Biochemist: The target is the inorganic polyphosphate/ATP-NAD kinase from Gammaproteobacteria, possibly just one domain of it.
Target sequence: MEERFLLEAQIEQNGEIIAKGNAINEAVIHPAKIAHMIDFHVYINDKFAFSQRSDGLIVSTPTGSTAYSLSAGGPILTPNLNAIALVPMFPHTLSSRPLVIDGDSKISIRFAEHNTSQLEVGCDSQIALDFSPDDVVHIEKANINYVCYT
Starting binder sequence: NDVPLFRERLRYAQDQARNPNANLGVLIIRLRILVKYARRAMRDADLSTDAGRQEYRELKIILKQLKDLRREVKRMKRRQDREQGGGGSSNQ
The structures and binding effects discussed here are all computed, and only experiments could confirm them. Round one makes two replacements in the binder: Y37L in helix 2 and Q84N in helix 3. Is the Y37L, Q84N variant predicted to be a stronger or weaker binder than the starting design?

Structural biologist: Stronger, by a large predicted margin, so both replacements are carried forward. In the start, the binder's Y37 lies against the target's P31, A32, K33 and I34 and hydrogen-bonds to the backbone of P31. L37 gives up that hydrogen bond and keeps contact with K33 and I34. Residue 84 has no steady target contact before or after. The whole pose also shifts, and the binder's R9 gains a salt bridge with the target's D55. Leucine probably suits the greasy side of I34, but the two replacements came together, so neither can claim the gain.

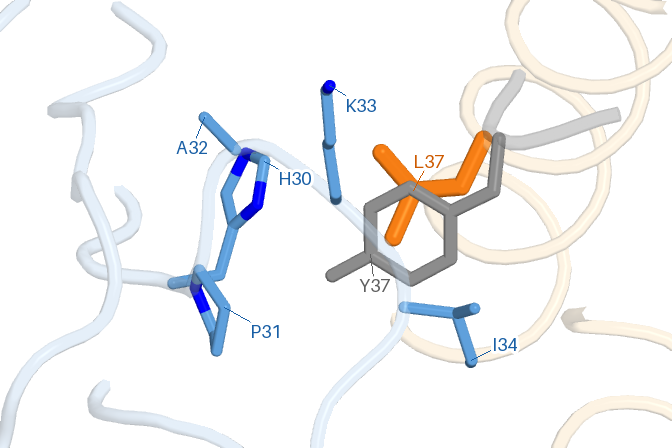
Close-up of Y37L, with the target's H30, P31, A32, K33 and I34. Throughout, dashed lines are the polar contacts of just the one model drawn; the text follows the consensus of the predictions, so the two can differ.

Biochemist: Next is L24K, in helix 2 of the binder. Is it predicted to favour binding or disfavour it?

Structural biologist: Neither, it seems; the prediction is about level, and the best design so far stays as it was. Neither L24 nor K24 holds a steady contact with the target. Elsewhere, R9 picks up a hydrogen bond to the backbone of the target's H36, while the binder's Y12 loses its contact with H92. With no partner at position 24, swapping a greasy side chain for a charged one probably matters little.

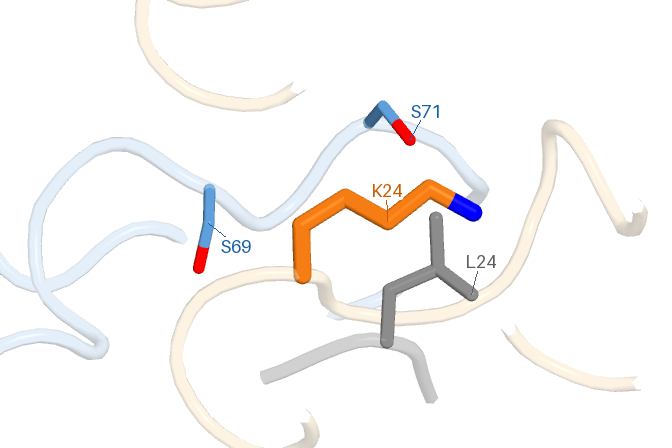
Close-up of L24K, with the target's S69 and S71.

Biochemist: Round three is R40Y, also in helix 2. What does it do to the predicted strength of the complex?

Structural biologist: It weakens it, so R40 stays. That arginine does two jobs: it hydrogen-bonds to the backbone of the target's A32 and forms a salt bridge with E120. Y40 keeps only a hydrogen bond to E120. Tyrosine carries no positive charge to balance the glutamate, which likely explains part of the loss. The binder's R9 and Y12 also lose their packing against D55 and H92.

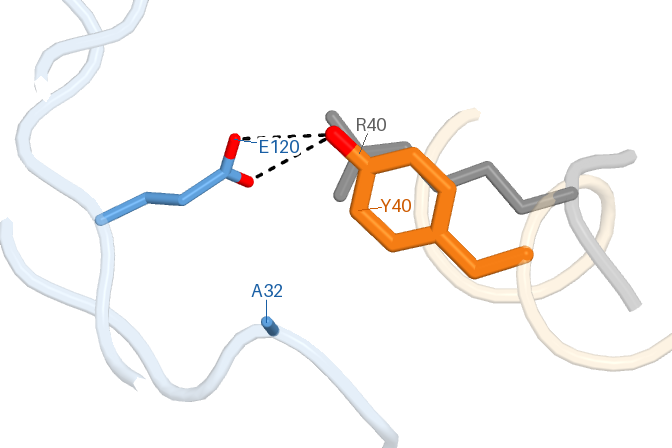
Close-up of R40Y, with the target's A32 and E120.

Biochemist: The same position again, now as R40Q. Does it bring about stronger predicted binding than that of the best design so far?

Structural biologist: No, binding is predicted to weaken, and R40 is kept. Q40 is polar but uncharged, and it holds no steady contact with the target, so both the A32 hydrogen bond and the E120 salt bridge disappear. The neighbouring K36 loses its hydrogen bond to the target's H30 as well. Together with R40Y, this suggests that the positive charge facing E120 matters.

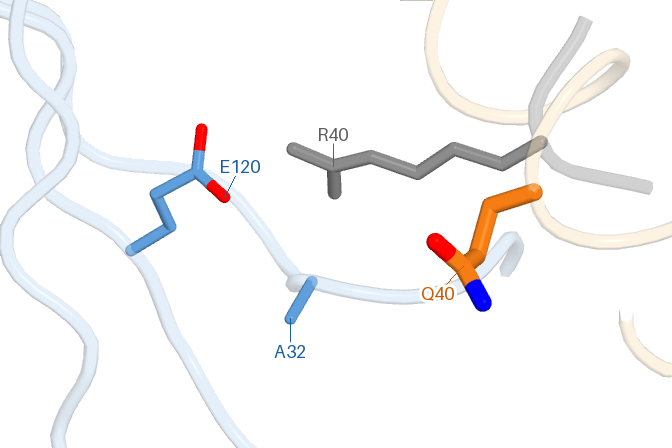
Close-up of R40Q, with the target's A32 and E120.

Biochemist: I'm tempted to drop R30M, in the middle of helix 2, from the panel. Would that mean missing a better predicted binder?

Structural biologist: Yes, keep it; it is predicted to bind better, and it becomes the best design so far. R30 forms a salt bridge with the target's D55 and rests against M89. M30 loses the salt bridge but still covers M89. The binder's R9 remains paired with D55, so the charge there isn't abandoned, and an uncharged, greasy side chain probably suits M89 better. The gain comes despite two lost contacts nearby, I29 with E26 and I33 with V28.

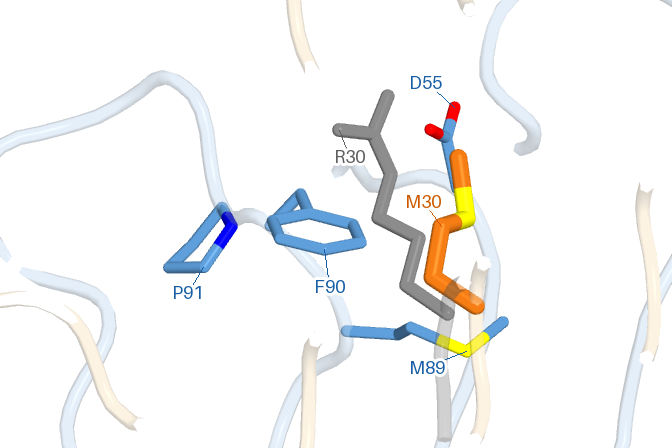
Close-up of R30M, with the target's D55, M89, F90 and P91.

Biochemist: Now a pair: Q16L in helix 1 and I33S in helix 2. Is the Q16L, I33S variant predicted to be stronger or weaker than the best design so far?

Structural biologist: Weaker, and by a lot, so neither replacement is kept. Beforehand, Q16 has no steady contact, while I33 sits against the target's H30 and M89. The variant's placement on the target is too uncertain to read new contacts from. Serine is small and polar, a poor stand-in for isoleucine beside M89, and that may be the larger problem. Still, the pair was never separated.

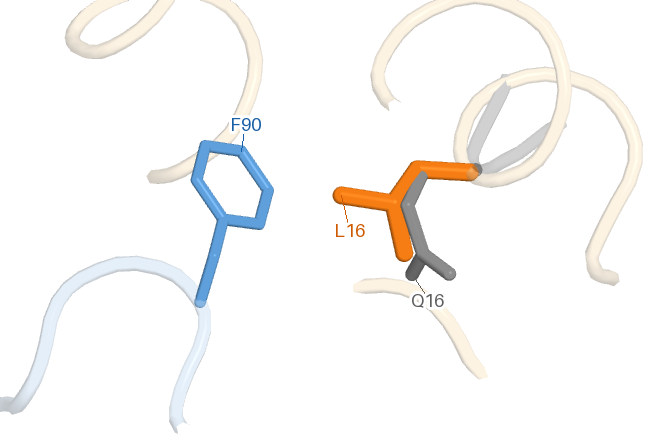
Close-up of Q16L, with the variant laid onto the earlier design's pose, and the target's F90.

Biochemist: Another pair in helix 2: R40L and D44L. Is it predicted to favour binding or disfavour it?

Structural biologist: It disfavours it strongly, and the best design so far is unchanged. R40 again starts with its A32 backbone hydrogen bond and E120 salt bridge; L40 only brushes A32 and K33. D44 touches K33 lightly, and L44 has no steady contact. The pose shifts too, with L5 and L37 each losing a contact. Leucine can't answer E120's charge, which fits the other results at position 40, though D44L may share the blame.

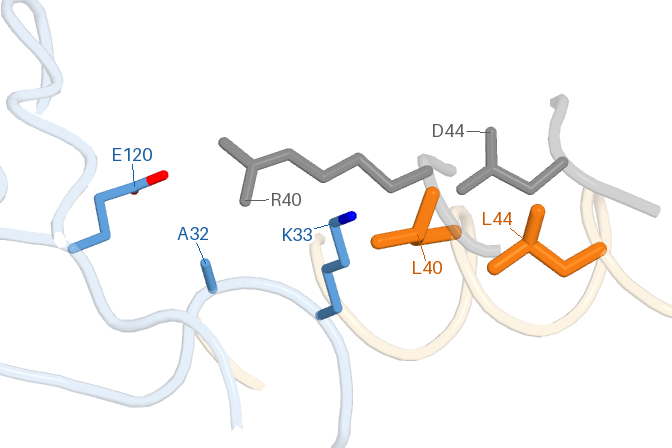
Close-up of R40L and D44L, with the target's A32, K33 and E120.

Biochemist: Round eight combines L27R and M30W, both in helix 2. What does the pair do to the predicted strength of the complex?

Structural biologist: It strengthens it, and both replacements are carried forward. L27 has no steady contact, whereas R27 lies along the target's L94. M30 touches only M89; W30 spreads over M89, P91 and L94 and adds a hydrogen bond to D55. I33 also regains contact with V28. Tryptophan's broad aromatic surface plausibly helps on this greasy patch, but the share owed to each replacement is unknown.

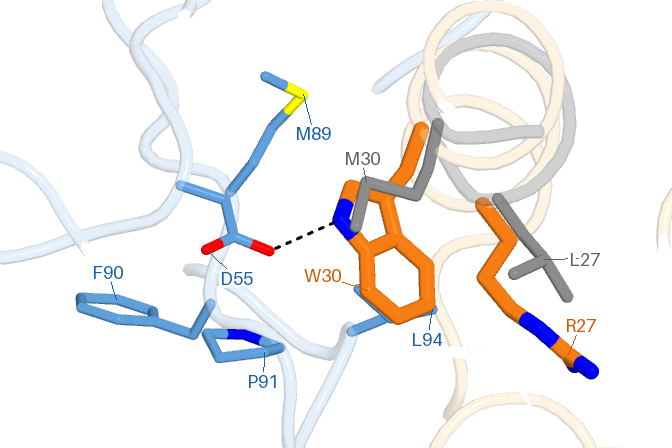
Close-up of M30W and L27R, with the target's D55, M89, F90, P91 and L94.

Biochemist: In helix 1, L5F comes with F6Q. Does the pair bring about stronger predicted binding than that of the best design so far?

Structural biologist: No, binding is predicted to weaken greatly, and L5 and F6 both stay. L5 covers the target's I34, A35 and H36, and F6 lies on I34. Afterwards F5 merely skims A35, and Q6 rests on A35 instead of I34. The pose shifts, D2 leaves I34, and R9 loses its hydrogen bond to the backbone of A35. Contact with I34 is largely given up, and polar glutamine is a doubtful replacement there, but the two effects can't be separated.

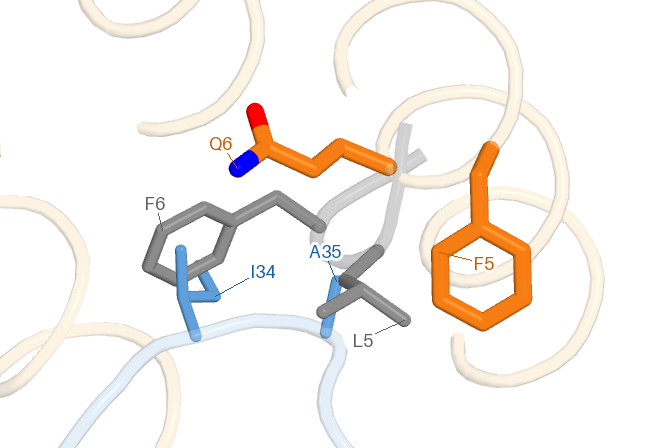
Close-up of L5F and F6Q, with the old binder laid onto the new pose, and the target's I34 and A35.

Biochemist: I'm tempted to drop I33V, in helix 2, from the panel. Would that mean missing a better predicted binder?

Structural biologist: No, it is predicted to bind about the same, and I33 stays. Isoleucine touches the target's V28, H30 and M89; the slightly smaller valine keeps only H30. The contact list alone would suggest a loss, so it doesn't explain the tie. Valine is at least still greasy and similar in shape.

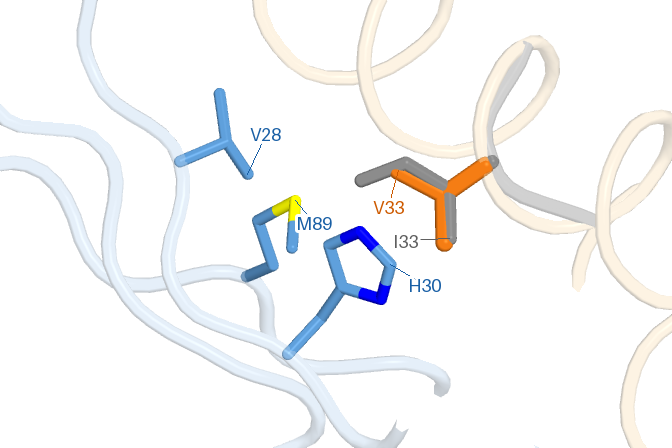
Close-up of I33V, with the target's V28, H30 and M89.

Biochemist: Position 33 returns as I33A, paired with D44E, both in helix 2. Is this variant predicted to be stronger or weaker than the best design so far?

Structural biologist: Weaker, by a wide margin, so neither is kept. A33 loses all steady contact with V28, H30 and M89. E44, like D44 before it, just grazes the target's K33. W30 also loses its hydrogen bond to D55 and its contact with P91. Alanine is probably too small to fill the space isoleucine occupied, though D44E can't be fully cleared.

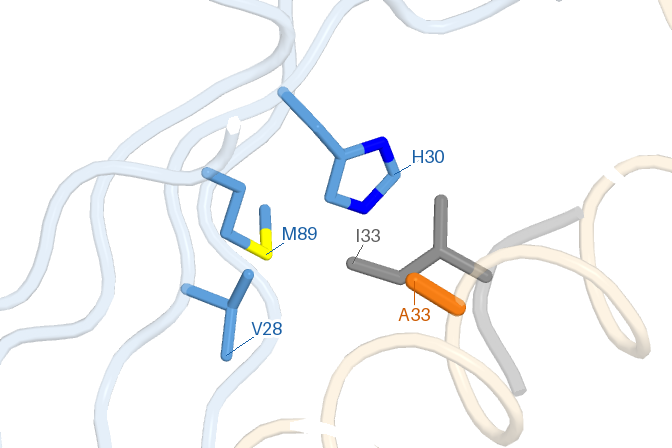
Close-up of I33A, with the target's V28, H30 and M89.

Biochemist: Then I33Q, together with Q16N in helix 1. Is the pair predicted to favour binding or disfavour it?

Structural biologist: It disfavours it strongly, and the best design so far stands. Q33 keeps H30, even adding a hydrogen bond to it, but loses V28 and M89. Q16 lightly touches H92, T93 and L94, while N16 settles on L94 alone. A polar side chain probably pays a price beside V28 and M89 that one hydrogen bond doesn't repay, with the caveat that Q16N came along.

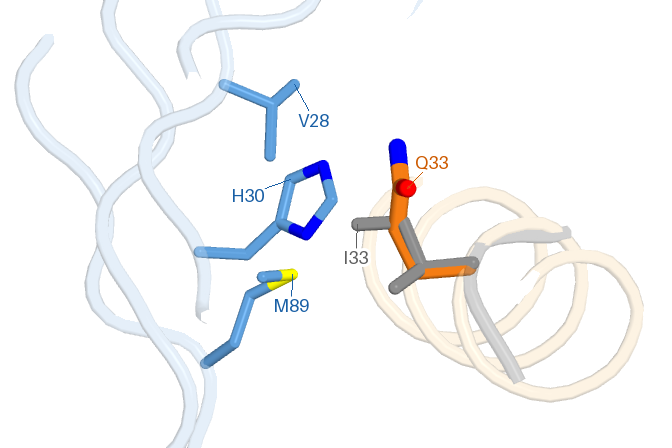
Close-up of I33Q, with the target's V28, H30 and M89.

Biochemist: N91T lies in the loop at the binder's C-terminal end. What does it do to the predicted strength of the complex?

Structural biologist: Nothing notable, so N91 remains. Neither asparagine nor threonine makes steady contact with the target, and both are small, polar and uncharged. Little change is what one would expect.

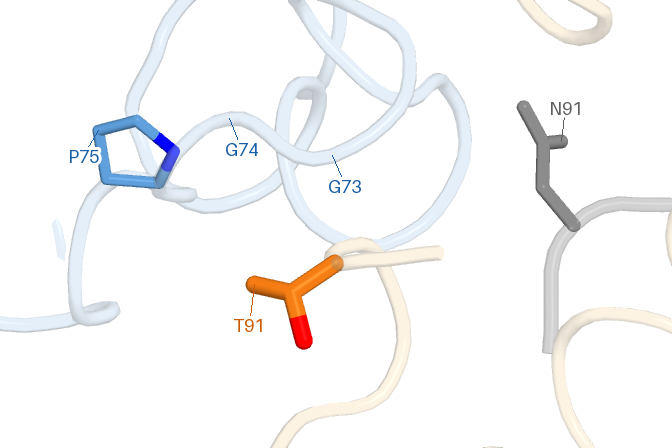
Close-up of N91T, with the old binder laid onto the new pose, and the target's G73, G74 and P75.

Biochemist: Next, F6V in helix 1 with I29R in helix 2. Does the pair bring about stronger predicted binding than that of the best design so far?

Structural biologist: No, binding is predicted to weaken greatly, and neither is carried forward. F6 starts on the target's I34, and I29 sits against V28 and I58. The variant has no reliable predicted placement, so its new contacts can't be described. Putting a charged arginine against two greasy residues is a likely cause, but the smaller V6 may contribute.

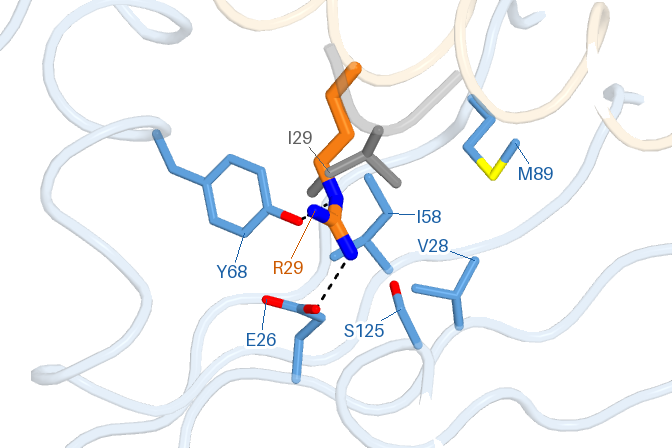
Close-up of I29R, with the target's E26, V28, I58, Y68, M89 and S125.

Biochemist: I'm tempted to drop W30L, in helix 2, from the panel. Would that mean missing a better predicted binder?

Structural biologist: No, drop it; predicted binding declines, and W30 stays. The tryptophan hydrogen-bonds to D55 and covers M89, P91 and L94. L30 manages only a light touch on D55, and I33 loses V28 as well. Leucine is greasy but smaller, and it can't form the side-chain hydrogen bond.

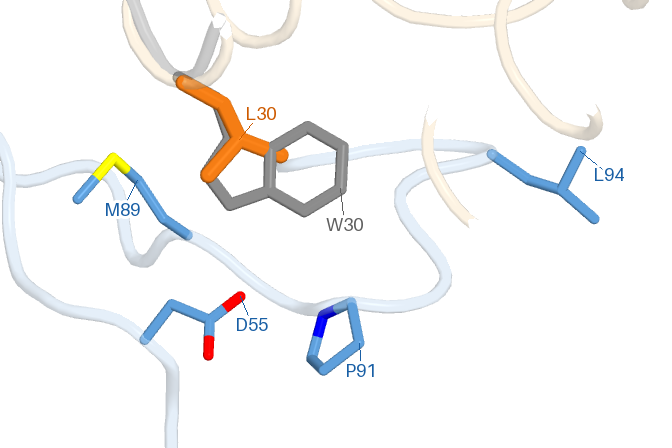
Close-up of W30L, with the target's D55, M89, P91 and L94.

Biochemist: The same position as W30Y, with N19D in the loop before helix 2. Is this variant predicted to be stronger or weaker than the best design so far?

Structural biologist: Neither, about on par with it, so nothing changes. Y30 keeps the hydrogen bond to D55 and the contacts with M89, P91 and L94. D19 stays at the edge, lightly touching T93 and S95 where N19 touched S95. Tyrosine, also aromatic and able to hydrogen-bond, seems a fair substitute, at least alongside N19D.

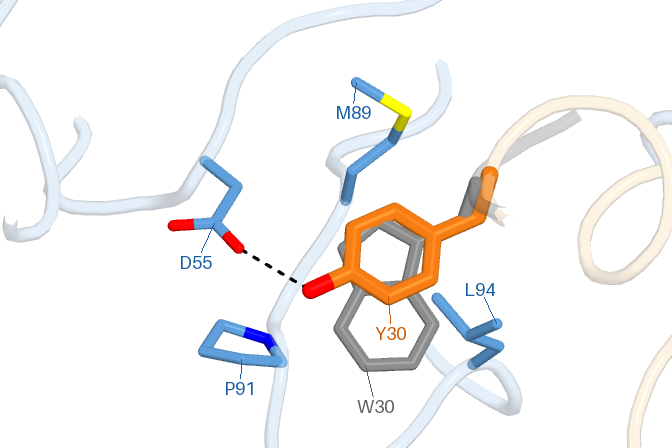
Close-up of W30Y, with the target's D55, M89, P91 and L94.

Biochemist: And K77M, in helix 3. Is it predicted to favour binding or disfavour it?

Structural biologist: Neither, it seems, and K77 is retained. The lysine only skims the target's Y68, and M77 only skims A67 and Y68. Losing the charge probably costs little because K77 has no charged partner on the target.

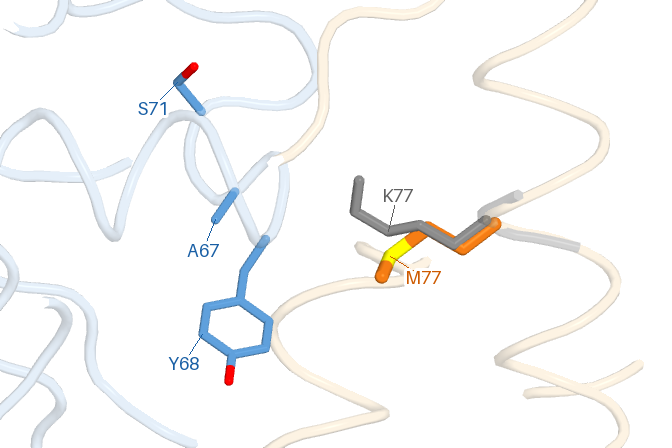
Close-up of K77M, with the target's A67, Y68 and S71.

Biochemist: So which design finishes as the best overall?

Structural biologist: The one from the L27R, M30W round, which also carries Y37L and Q84N. It is predicted to bind far better than the start.
Final binder sequence: NDVPLFRERLRYAQDQARNPNANLGVRIIWLRILVKLARRAMRDADLSTDAGRQEYRELKIILKQLKDLRREVKRMKRRQDRENGGGGSSNQ

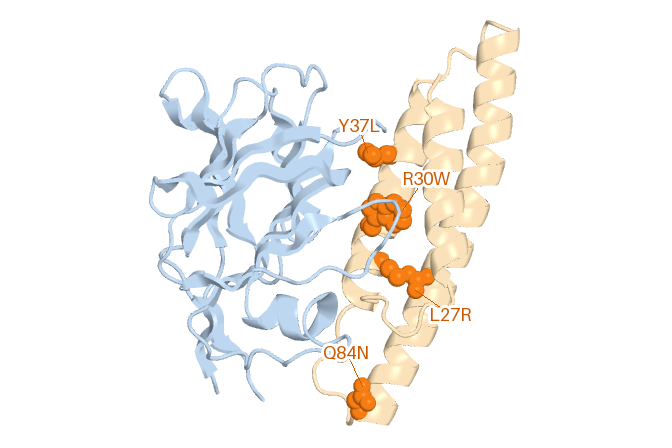
The whole final complex, with the target in pale blue, the binder in pale orange and the side chains that differ from the start as orange spheres.

Biochemist: What does this target want from a binder, then?

Structural biologist: The predictions favor helix 2 as the main contact surface, with helix 1 supporting it. Position 30 faces M89, P91 and L94 beside D55, and favors a large aromatic that can also hydrogen-bond: tryptophan, or apparently tyrosine, over leucine. Position 33 wants a greasy, branched side chain, isoleucine or valine; alanine, serine and glutamine all came with large predicted losses, though each had a companion replacement. Position 40 wants arginine, to pair with E120 and reach the backbone of A32; tyrosine and glutamine each fell short alone.

Biochemist: And the less certain positions?

Structural biologist: Leucine at 37 and arginine at 27 belong to winning pairs, so their own contributions remain open. In helix 1, keeping L5 and F6 against I34, and R9 paired with D55, looks sensible, but 5 and 6 were only changed in pairs and R9 was never changed. The same doubt covers I29, beside V28 and I58. What to avoid is leaving E120 without a positive partner, or putting small or polar side chains against V28 and M89. Positions 24, 77 and 91, at or beyond the edge of the contact, tolerate the replacements tried but offer little predicted gain.